# Substitutions in a minibinder against a MaoC-like domain-containing protein

A lone phenylalanine stood out among the leucines and arginines of the binding site on this MaoC-like domain-containing protein. Against it lay the second helix of a 93-residue minibinder.

Target sequence: MSTVLDKSPALGRELLAGAVRSLRKHPSAGAPYPDTRLVLRGVRPDAARLARYARLCAFPAPSGHLPLPYLHVLAFPLTVRLLGARDFPLPLPGLVHTSVELVGHAPLPVPEPYELAVRVSGLAPHRRGTEATVVTQARLSGQPVWESRSTYLSRHRTPEGAAPAPPPAPTAPLPPLASWDLPGGLGRAYAAASGDRNPIHLTRLTARLFGFPRAIAHGMWTAARCLAQYGDVPAVRVEFRAPVPLPGVVRYGAEGDRFELRGGDGRVHVSGRVGGVP

Starting binder: MEPPEEMTEKEKRALREAYRIMRRYYEAERRRGRHHHSEEEVHRFRVVAISILMILADSEHPSKRLLRLIDALNRAKSKEEIMEVLERFLEEL

Folding the sequences together gives this model.
Amino acid sequence: MSTVLDKSPALGRELLAGAVRSLRKHPSAGAPYPDTRLVLRGVRPDAARLARYARLCAFPAPSGHLPLPYLHVLAFPLTVRLLGARDFPLPLPGLVHTSVELVGHAPLPVPEPYELAVRVSGLAPHRRGTEATVVTQARLSGQPVWESRSTYLSRHRTPEGAAPAPPPAPTAPLPPLASWDLPGGLGRAYAAASGDRNPIHLTRLTARLFGFPRAIAHGMWTAARCLAQYGDVPAVRVEFRAPVPLPGVVRYGAEGDRFELRGGDGRVHVSGRVGGVP
Amino acid sequence: MEPPEEMTEKEKRALREAYRIMRRYYEAERRRGRHHHSEEEVHRFRVVAISILMILADSEHPSKRLLRLIDALNRAKSKEEIMEVLERFLEEL
Repeated sequence: MSTVLDKSPALGRELLAGAVRSLRKHPSAGAPYPDTRLVLRGVRPDAARLARYARLCAFPAPSGHLPLPYLHVLAFPLTVRLLGARDFPLPLPGLVHTSVELVGHAPLPVPEPYELAVRVSGLAPHRRGTEATVVTQARLSGQPVWESRSTYLSRHRTPEGAAPAPPPAPTAPLPPLASWDLPGGLGRAYAAASGDRNPIHLTRLTARLFGFPRAIAHGMWTAARCLAQYGDVPAVRVEFRAPVPLPGVVRYGAEGDRFELRGGDGRVHVSGRVGGVP
Repeated sequence: MEPPEEMTEKEKRALREAYRIMRRYYEAERRRGRHHHSEEEVHRFRVVAISILMILADSEHPSKRLLRLIDALNRAKSKEEIMEVLERFLEEL
């Protein structure tokens, strides 16, 4: 069922309502979830806000086209309304982004009004909880121009969580190309630019609430930062394999269409591939 | 750069509103006779209190006093202690 909104939801109010509604939620992979598709028309990127986002993610100087991940940011108030709803079974605070796929079908012009649509496409069991899949679509003048598919993990105890962890998949490092110092305030800066104020990203103390000893970077910042090294690409798939702690150092490696961020201990935190190949 | 010591006006408003919201839910449960809460229920209550604070404070540079409030909430072991922490910091505004 599609629900057409008159205006973008007020993000602060949606985050607040979603947090409060979470008091009574009990996550389960088998829980029913709404089949609602939220639609917002006439979404026009704001040049100043886009410039701040692009600078923070190290995209090159402004062009006439949006960076591939930016429509995900513009759709975030719709996502929060869906995931914060009473009939959505997962608590909103502390959701962890586990993967994203972004596909552009046409150029994404900056001055154009977009129609954005967001829906939940499924819940699945996960060793550490329940994982939701969220699909976002963008249209210009009725034509599909962009889409994304994201997975978000709500962590909770599971029978699988008591079992031994699966062995990590060993990987040879991609050629190292850069080392990035991530400041402790990066999560708060990205929250200001994107609206994503999930407490896991904000401070050491709020992250500890969810079992993270330090704040962690937003997956979408890490994806965007890596994409900035490629310029204009039509597609990307990114796996957020381990939290990226703040402050910290990550090593960017890339070869051809593949990229990764590793920690100082060689652990893969982020891996991805451009061109639509998973 | 050193975080400011005292709460900003936005942080103070966030604390007042978070307390009002959490008090309402806490009192409703007490009126229904619910006084024993599992560790999971207390944790959920703590998560929501801290989330409301951080959403409303919306602070790129949280004050030291806000960080101390969050630390005290993390250490609280019951819904009653969570409310007492909020009240203590509110009285000090």

Structures and binding effects alike were computed, not measured. Each variant was built from and compared with the reference, the best design up to that point.

## D58->P

D58->P outperformed the starting design in silico and became the reference. In the loop after helix 2, the aspartate had formed a salt bridge with target R197. Proline gave up that charge pairing but still rested against the arginine, and binder I55 gained contact with target L16. Proline's restricted backbone may have favored a useful loop shape.

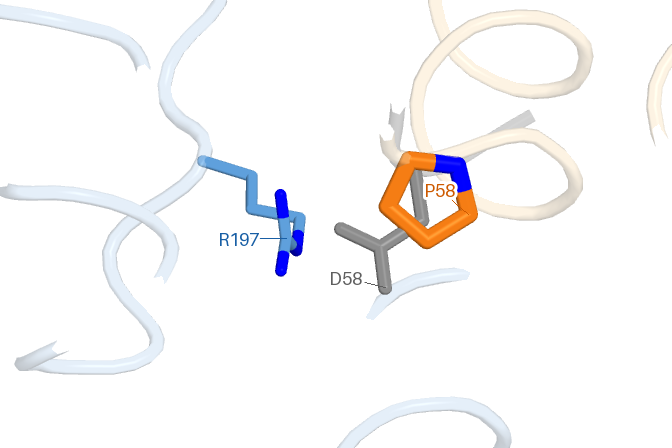
D58->P beside target R197, with the old side chain gray, the new one orange and the target blue. Throughout, dashed lines are the polar contacts of just the one model drawn; the text counts only contacts that most of the models share.

## M54->Q and E60->D

M54->Q with E60->D left predicted affinity about the same, and the reference stood. On helix 2, the polar glutamine kept methionine's contact with target T206 but lost L202. In the following loop, the shorter aspartate retained a backbone hydrogen bond to target R188 but lost the salt bridge to target R52. These losses cost surprisingly little.

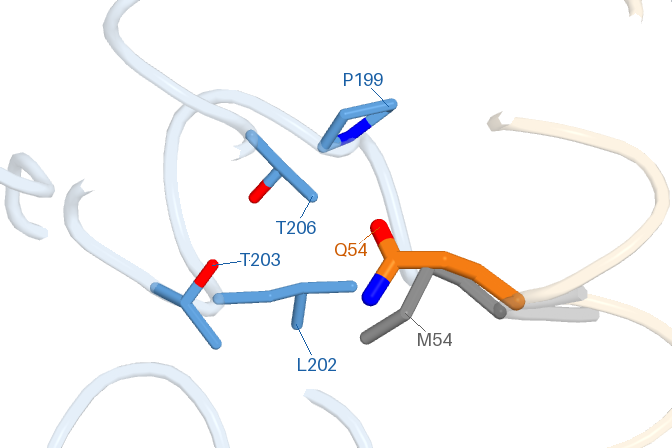
M54->Q near target P199, L202, T203 and T206.

## R44->N

R44->N was expected to reduce affinity and was discarded. The helix 2 arginine had hydrogen-bonded to target H26, whereas asparagine bonded to the backbone of target S22. One bond replaced another, so arginine's reach or positive charge may have mattered.

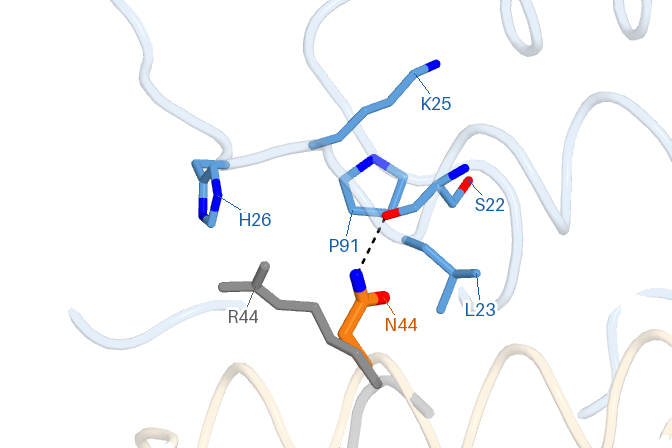
R44->N near target S22, K25, H26 and P91.

## Y25->F and R44->D

The modelled interface deteriorated with Y25->F and R44->D, and neither was kept. On helix 1, phenylalanine preserved tyrosine's contacts with target V20, L23 and R24. Aspartate lost the bond to target H26 and only grazed L23. This fitted a preference for arginine at position 44, although the two effects were not separated.

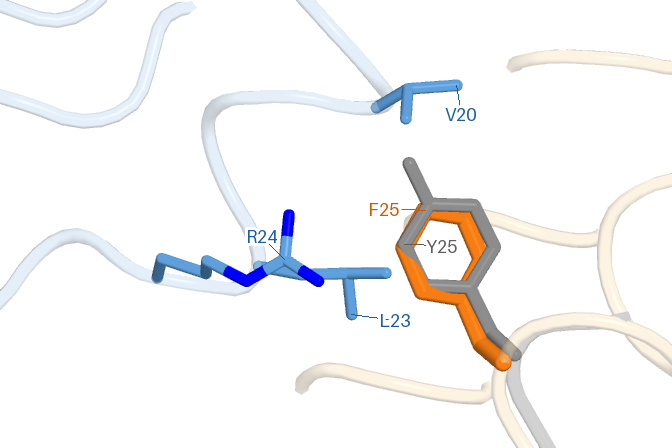
Y25->F beside target V20, L23 and R24.

## I55->V and L67->F

The variant carrying I55->V and L67->F underperformed in silico and was dropped. Valine on helix 2 still met target L15 and L16, while phenylalanine on helix 3 added target T203 to the existing L205 contact. The smaller valine may have fitted more loosely, or the ring awkwardly, but the contacts did not reveal the cause.

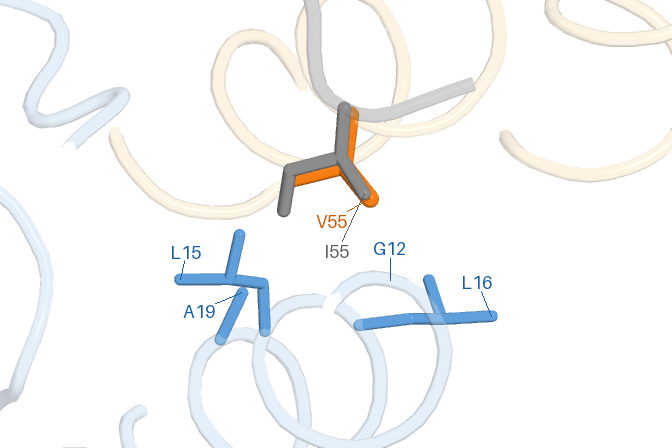
I55->V near target G12, L15, L16 and A19.

## E87->K

E87->K made no appreciable difference in silico and was not adopted. Neither side chain at this helix 4 position made lasting contact with the target, which probably explained why a charge reversal was tolerated.

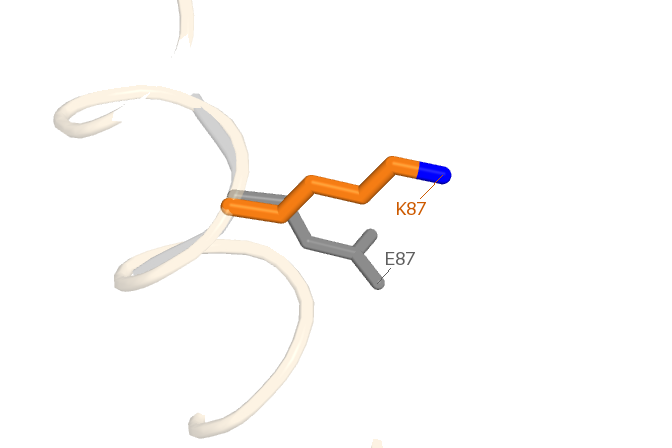
E87->K, with no target residue near enough to show.

## D71->S

D71->S was expected neither to help nor to hurt, so aspartate stayed. Both residues lay against target L205 from helix 3. A leucine side chain offers no partner for a charge, so the carboxylate was probably dispensable.

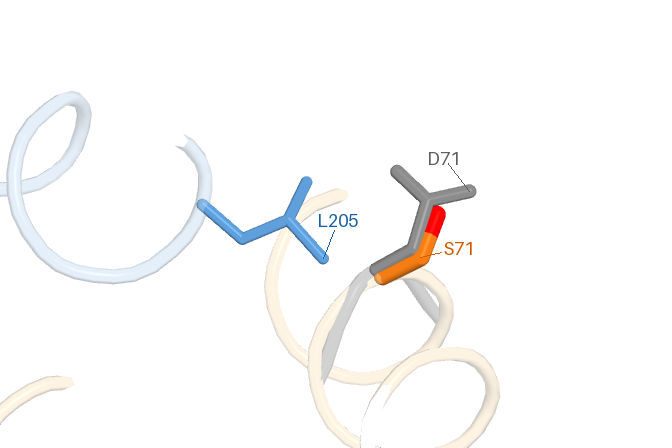
D71->S beside target L205.

## L67->M

Predicted affinity held roughly steady with L67->M, and the reference was retained. The flexible methionine kept target L205 and also reached T203, as phenylalanine had. Touching more of the target here brought no evident benefit.

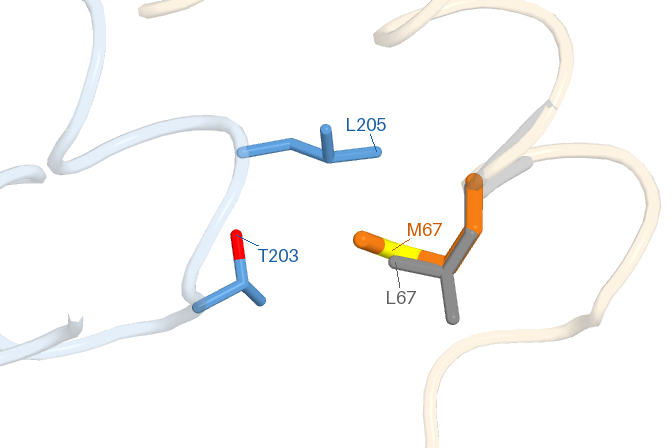
L67->M beside target T203 and L205.

## Y25->A

Y25->A performed much like the reference in silico and was not carried forward. Tyrosine had covered target V20, L23 and R24, while alanine merely brushed L23. Despite its extensive contacts, the helix 1 ring apparently contributed little.

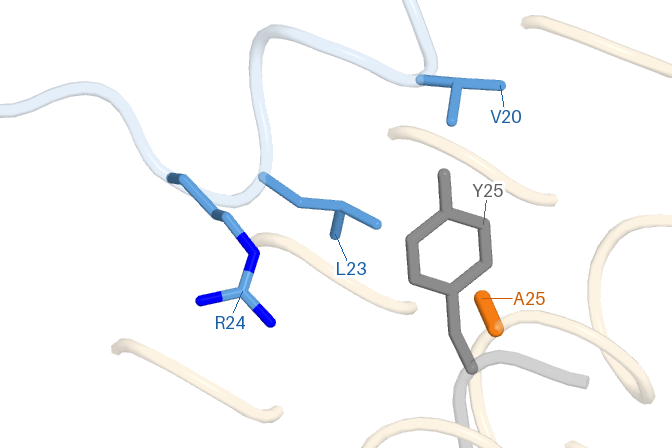
Y25->A near target V20, L23 and R24.

## F45->I and S51->M

Together, F45->I and S51->M left the modelled interface no better or worse, and both were set aside. On helix 2, isoleucine sat more firmly against target L23, and methionine turned serine's glancing contacts with target A19, P93 and P199 into fuller ones. Losses elsewhere, including that between binder I50 and target T206, may have offset these gains.

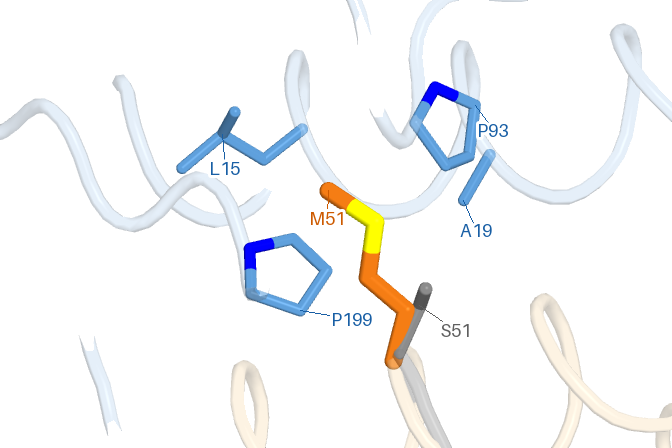
S51->M among target L15, A19, P93 and P199.

## R46->K and L56->Y

Predicted affinity decreased sharply with R46->K and L56->Y, and this helix 2 pair was rejected. Lysine, like arginine, lay against target L209. Tyrosine engaged target L16 more than leucine had, while neighboring binder I55 lost its hold on that residue. The bulky ring may have disturbed the aliphatic packing, but neither substitution was tested alone.

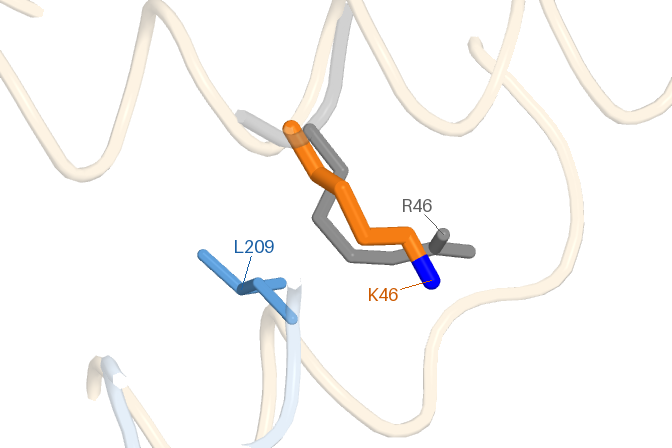
R46->K beside target L209.

## S51->W and P62->E

S51->W with P62->E roughly matched the reference in silico and did not replace it. Tryptophan hydrogen-bonded to the backbone of target L15 and spread across A19, L92, P93, N198 and P199. In the loop, glutamate replaced proline's packing against target R188 with a salt bridge. However, binder E60 lost its contacts with that arginine and binder P58 left target R197, possibly cancelling the gains.

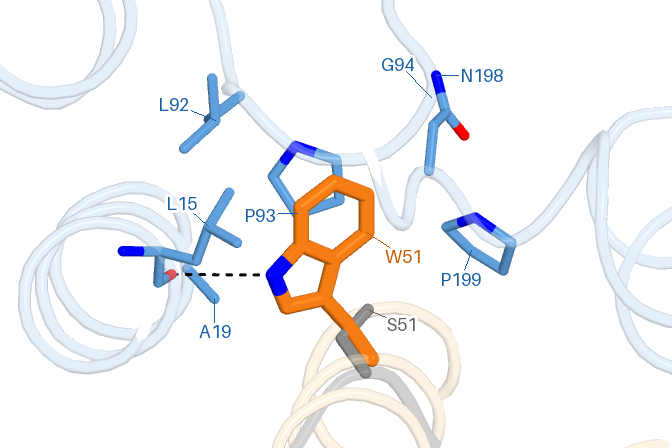
S51->W among target L15, A19, L92, P93, N198 and P199.

## V47->S and I50->V

The modelled interface improved with V47->S and I50->V, and this variant became the reference. Serine kept contact with target F210 but gave up P93 and L209, while valine at position 50 retained target T206 and L209. Elsewhere, binder R44 gained target P91 and binder I52 gained target V20. Smaller side chains may have let helix 2 settle differently, although the credit belonged to the pair.

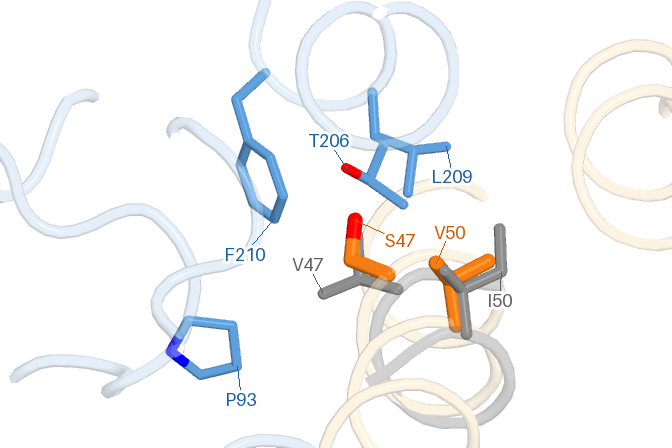
V47->S and I50->V near target P93, T206, L209 and F210.

## V48->A

V48->A was expected to hurt, so valine remained. It had bridged target A19 and L23 from helix 2, whereas alanine reached only L23. Binder R44 also lost its hydrogen bond to the backbone of target S22. Valine's branched side chain probably filled space needed to seat the helix.

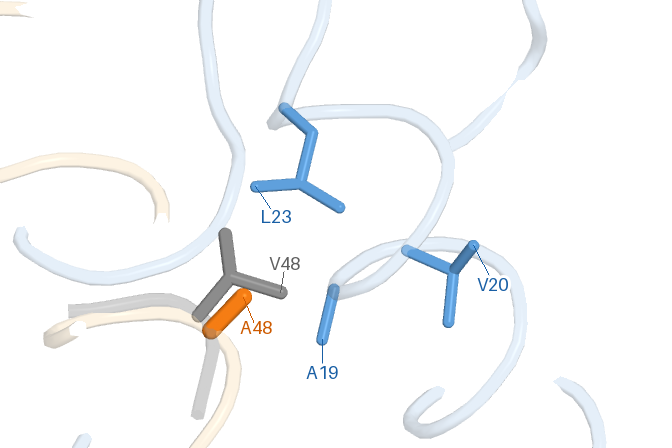
V48->A near target A19, V20 and L23.

## D71->E

With D71->E, predicted affinity was essentially unchanged, as was the choice of reference. The longer glutamate still rested on target L205. Together with the serine result, this suggested that position 71 was undemanding about length and negative charge.

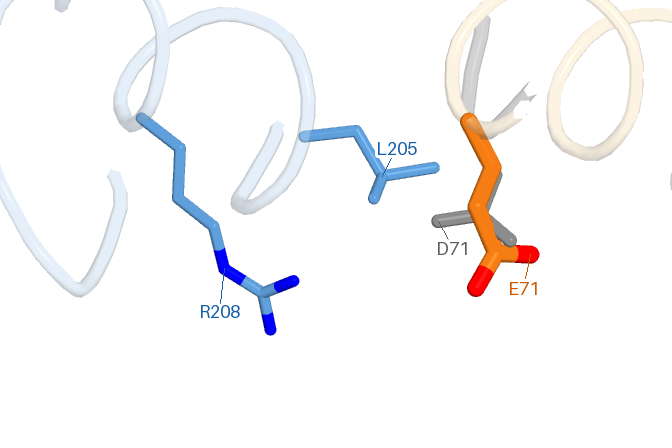
D71->E near target L205 and R208.

## I52->A and M54->A

The combination of I52->A and M54->A greatly underperformed in silico and was discarded. Isoleucine had covered target L16 and V20. Methionine had lain against target L202 and T206, with a backbone hydrogen bond to R197. The alanines made only faint contacts. Stripping hydrophobic bulk from both flanks of helix 2 was the likely cause, though each position's share was unknown.

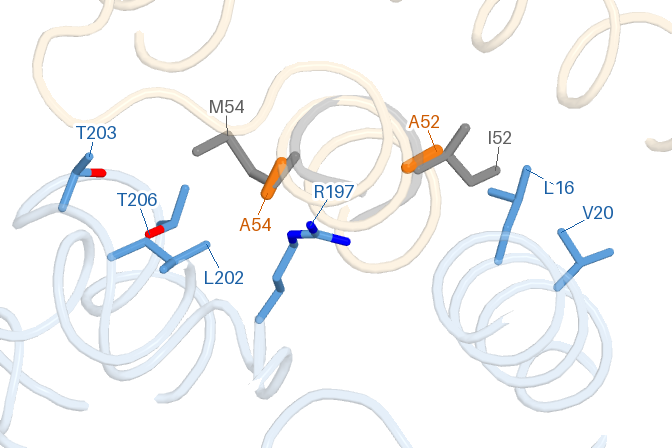
I52->A and M54->A near target L16, V20, R197, L202 and T206.

## M22->Q and L67->I

M22->Q with L67->I was about neutral in silico and was not kept. On helix 1, glutamine skimmed target L23 just as methionine had. Isoleucine lost target T203 and scarcely reached L205, suggesting that close packing at position 67 was not essential.

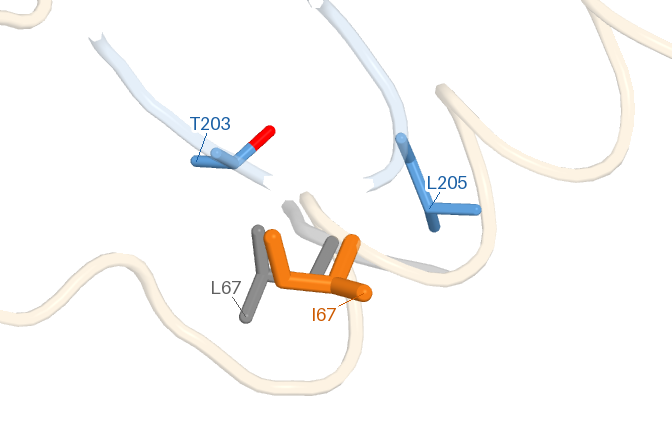
L67->I near target T203 and L205.

## The design with V47->S, I50->V and D58->P

The best design carried these three substitutions. It far outperformed the starting binder in silico, and its interface was predicted with confidence.

Final binder: MEPPEEMTEKEKRALREAYRIMRRYYEAERRRGRHHHSEEEVHRFRSVAVSILMILAPSEHPSKRLLRLIDALNRAKSKEEIMEVLERFLEEL

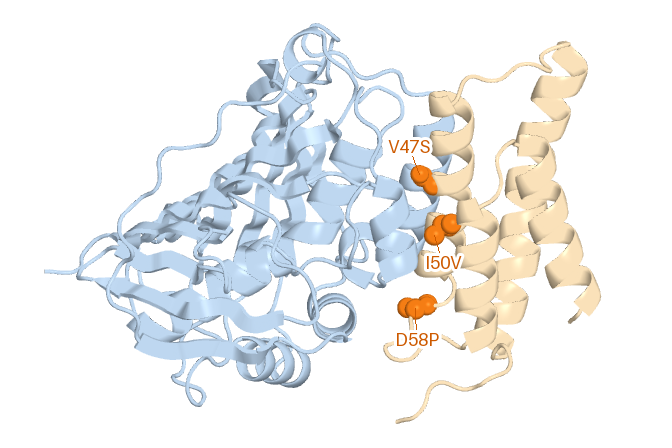
The final complex, with the target pale blue, the binder pale orange and the substituted side chains as orange spheres.

The predictions favored a binder anchored by helix 2, with aliphatic V48, I52, I55 and L56 facing the target helix spanning L15 to L23, and M54 reaching target L202 and T206. Among these binder residues, only V48 was tested alone. They also favored arginine at binder position 44, the compact pairing of S47 and V50 near target L209 and F210, and proline at position 58 beside target R197.

Binder positions 25, 71 and 87 tolerated change, as did position 67 with methionine or isoleucine, and variants enlarging position 51 brought no net gain. The changes to avoid, according to the predictions, were short polar or acidic residues at position 44, alanine at 48 or at both 52 and 54, and the pairs I55->V with L67->F and R46->K with L56->Y.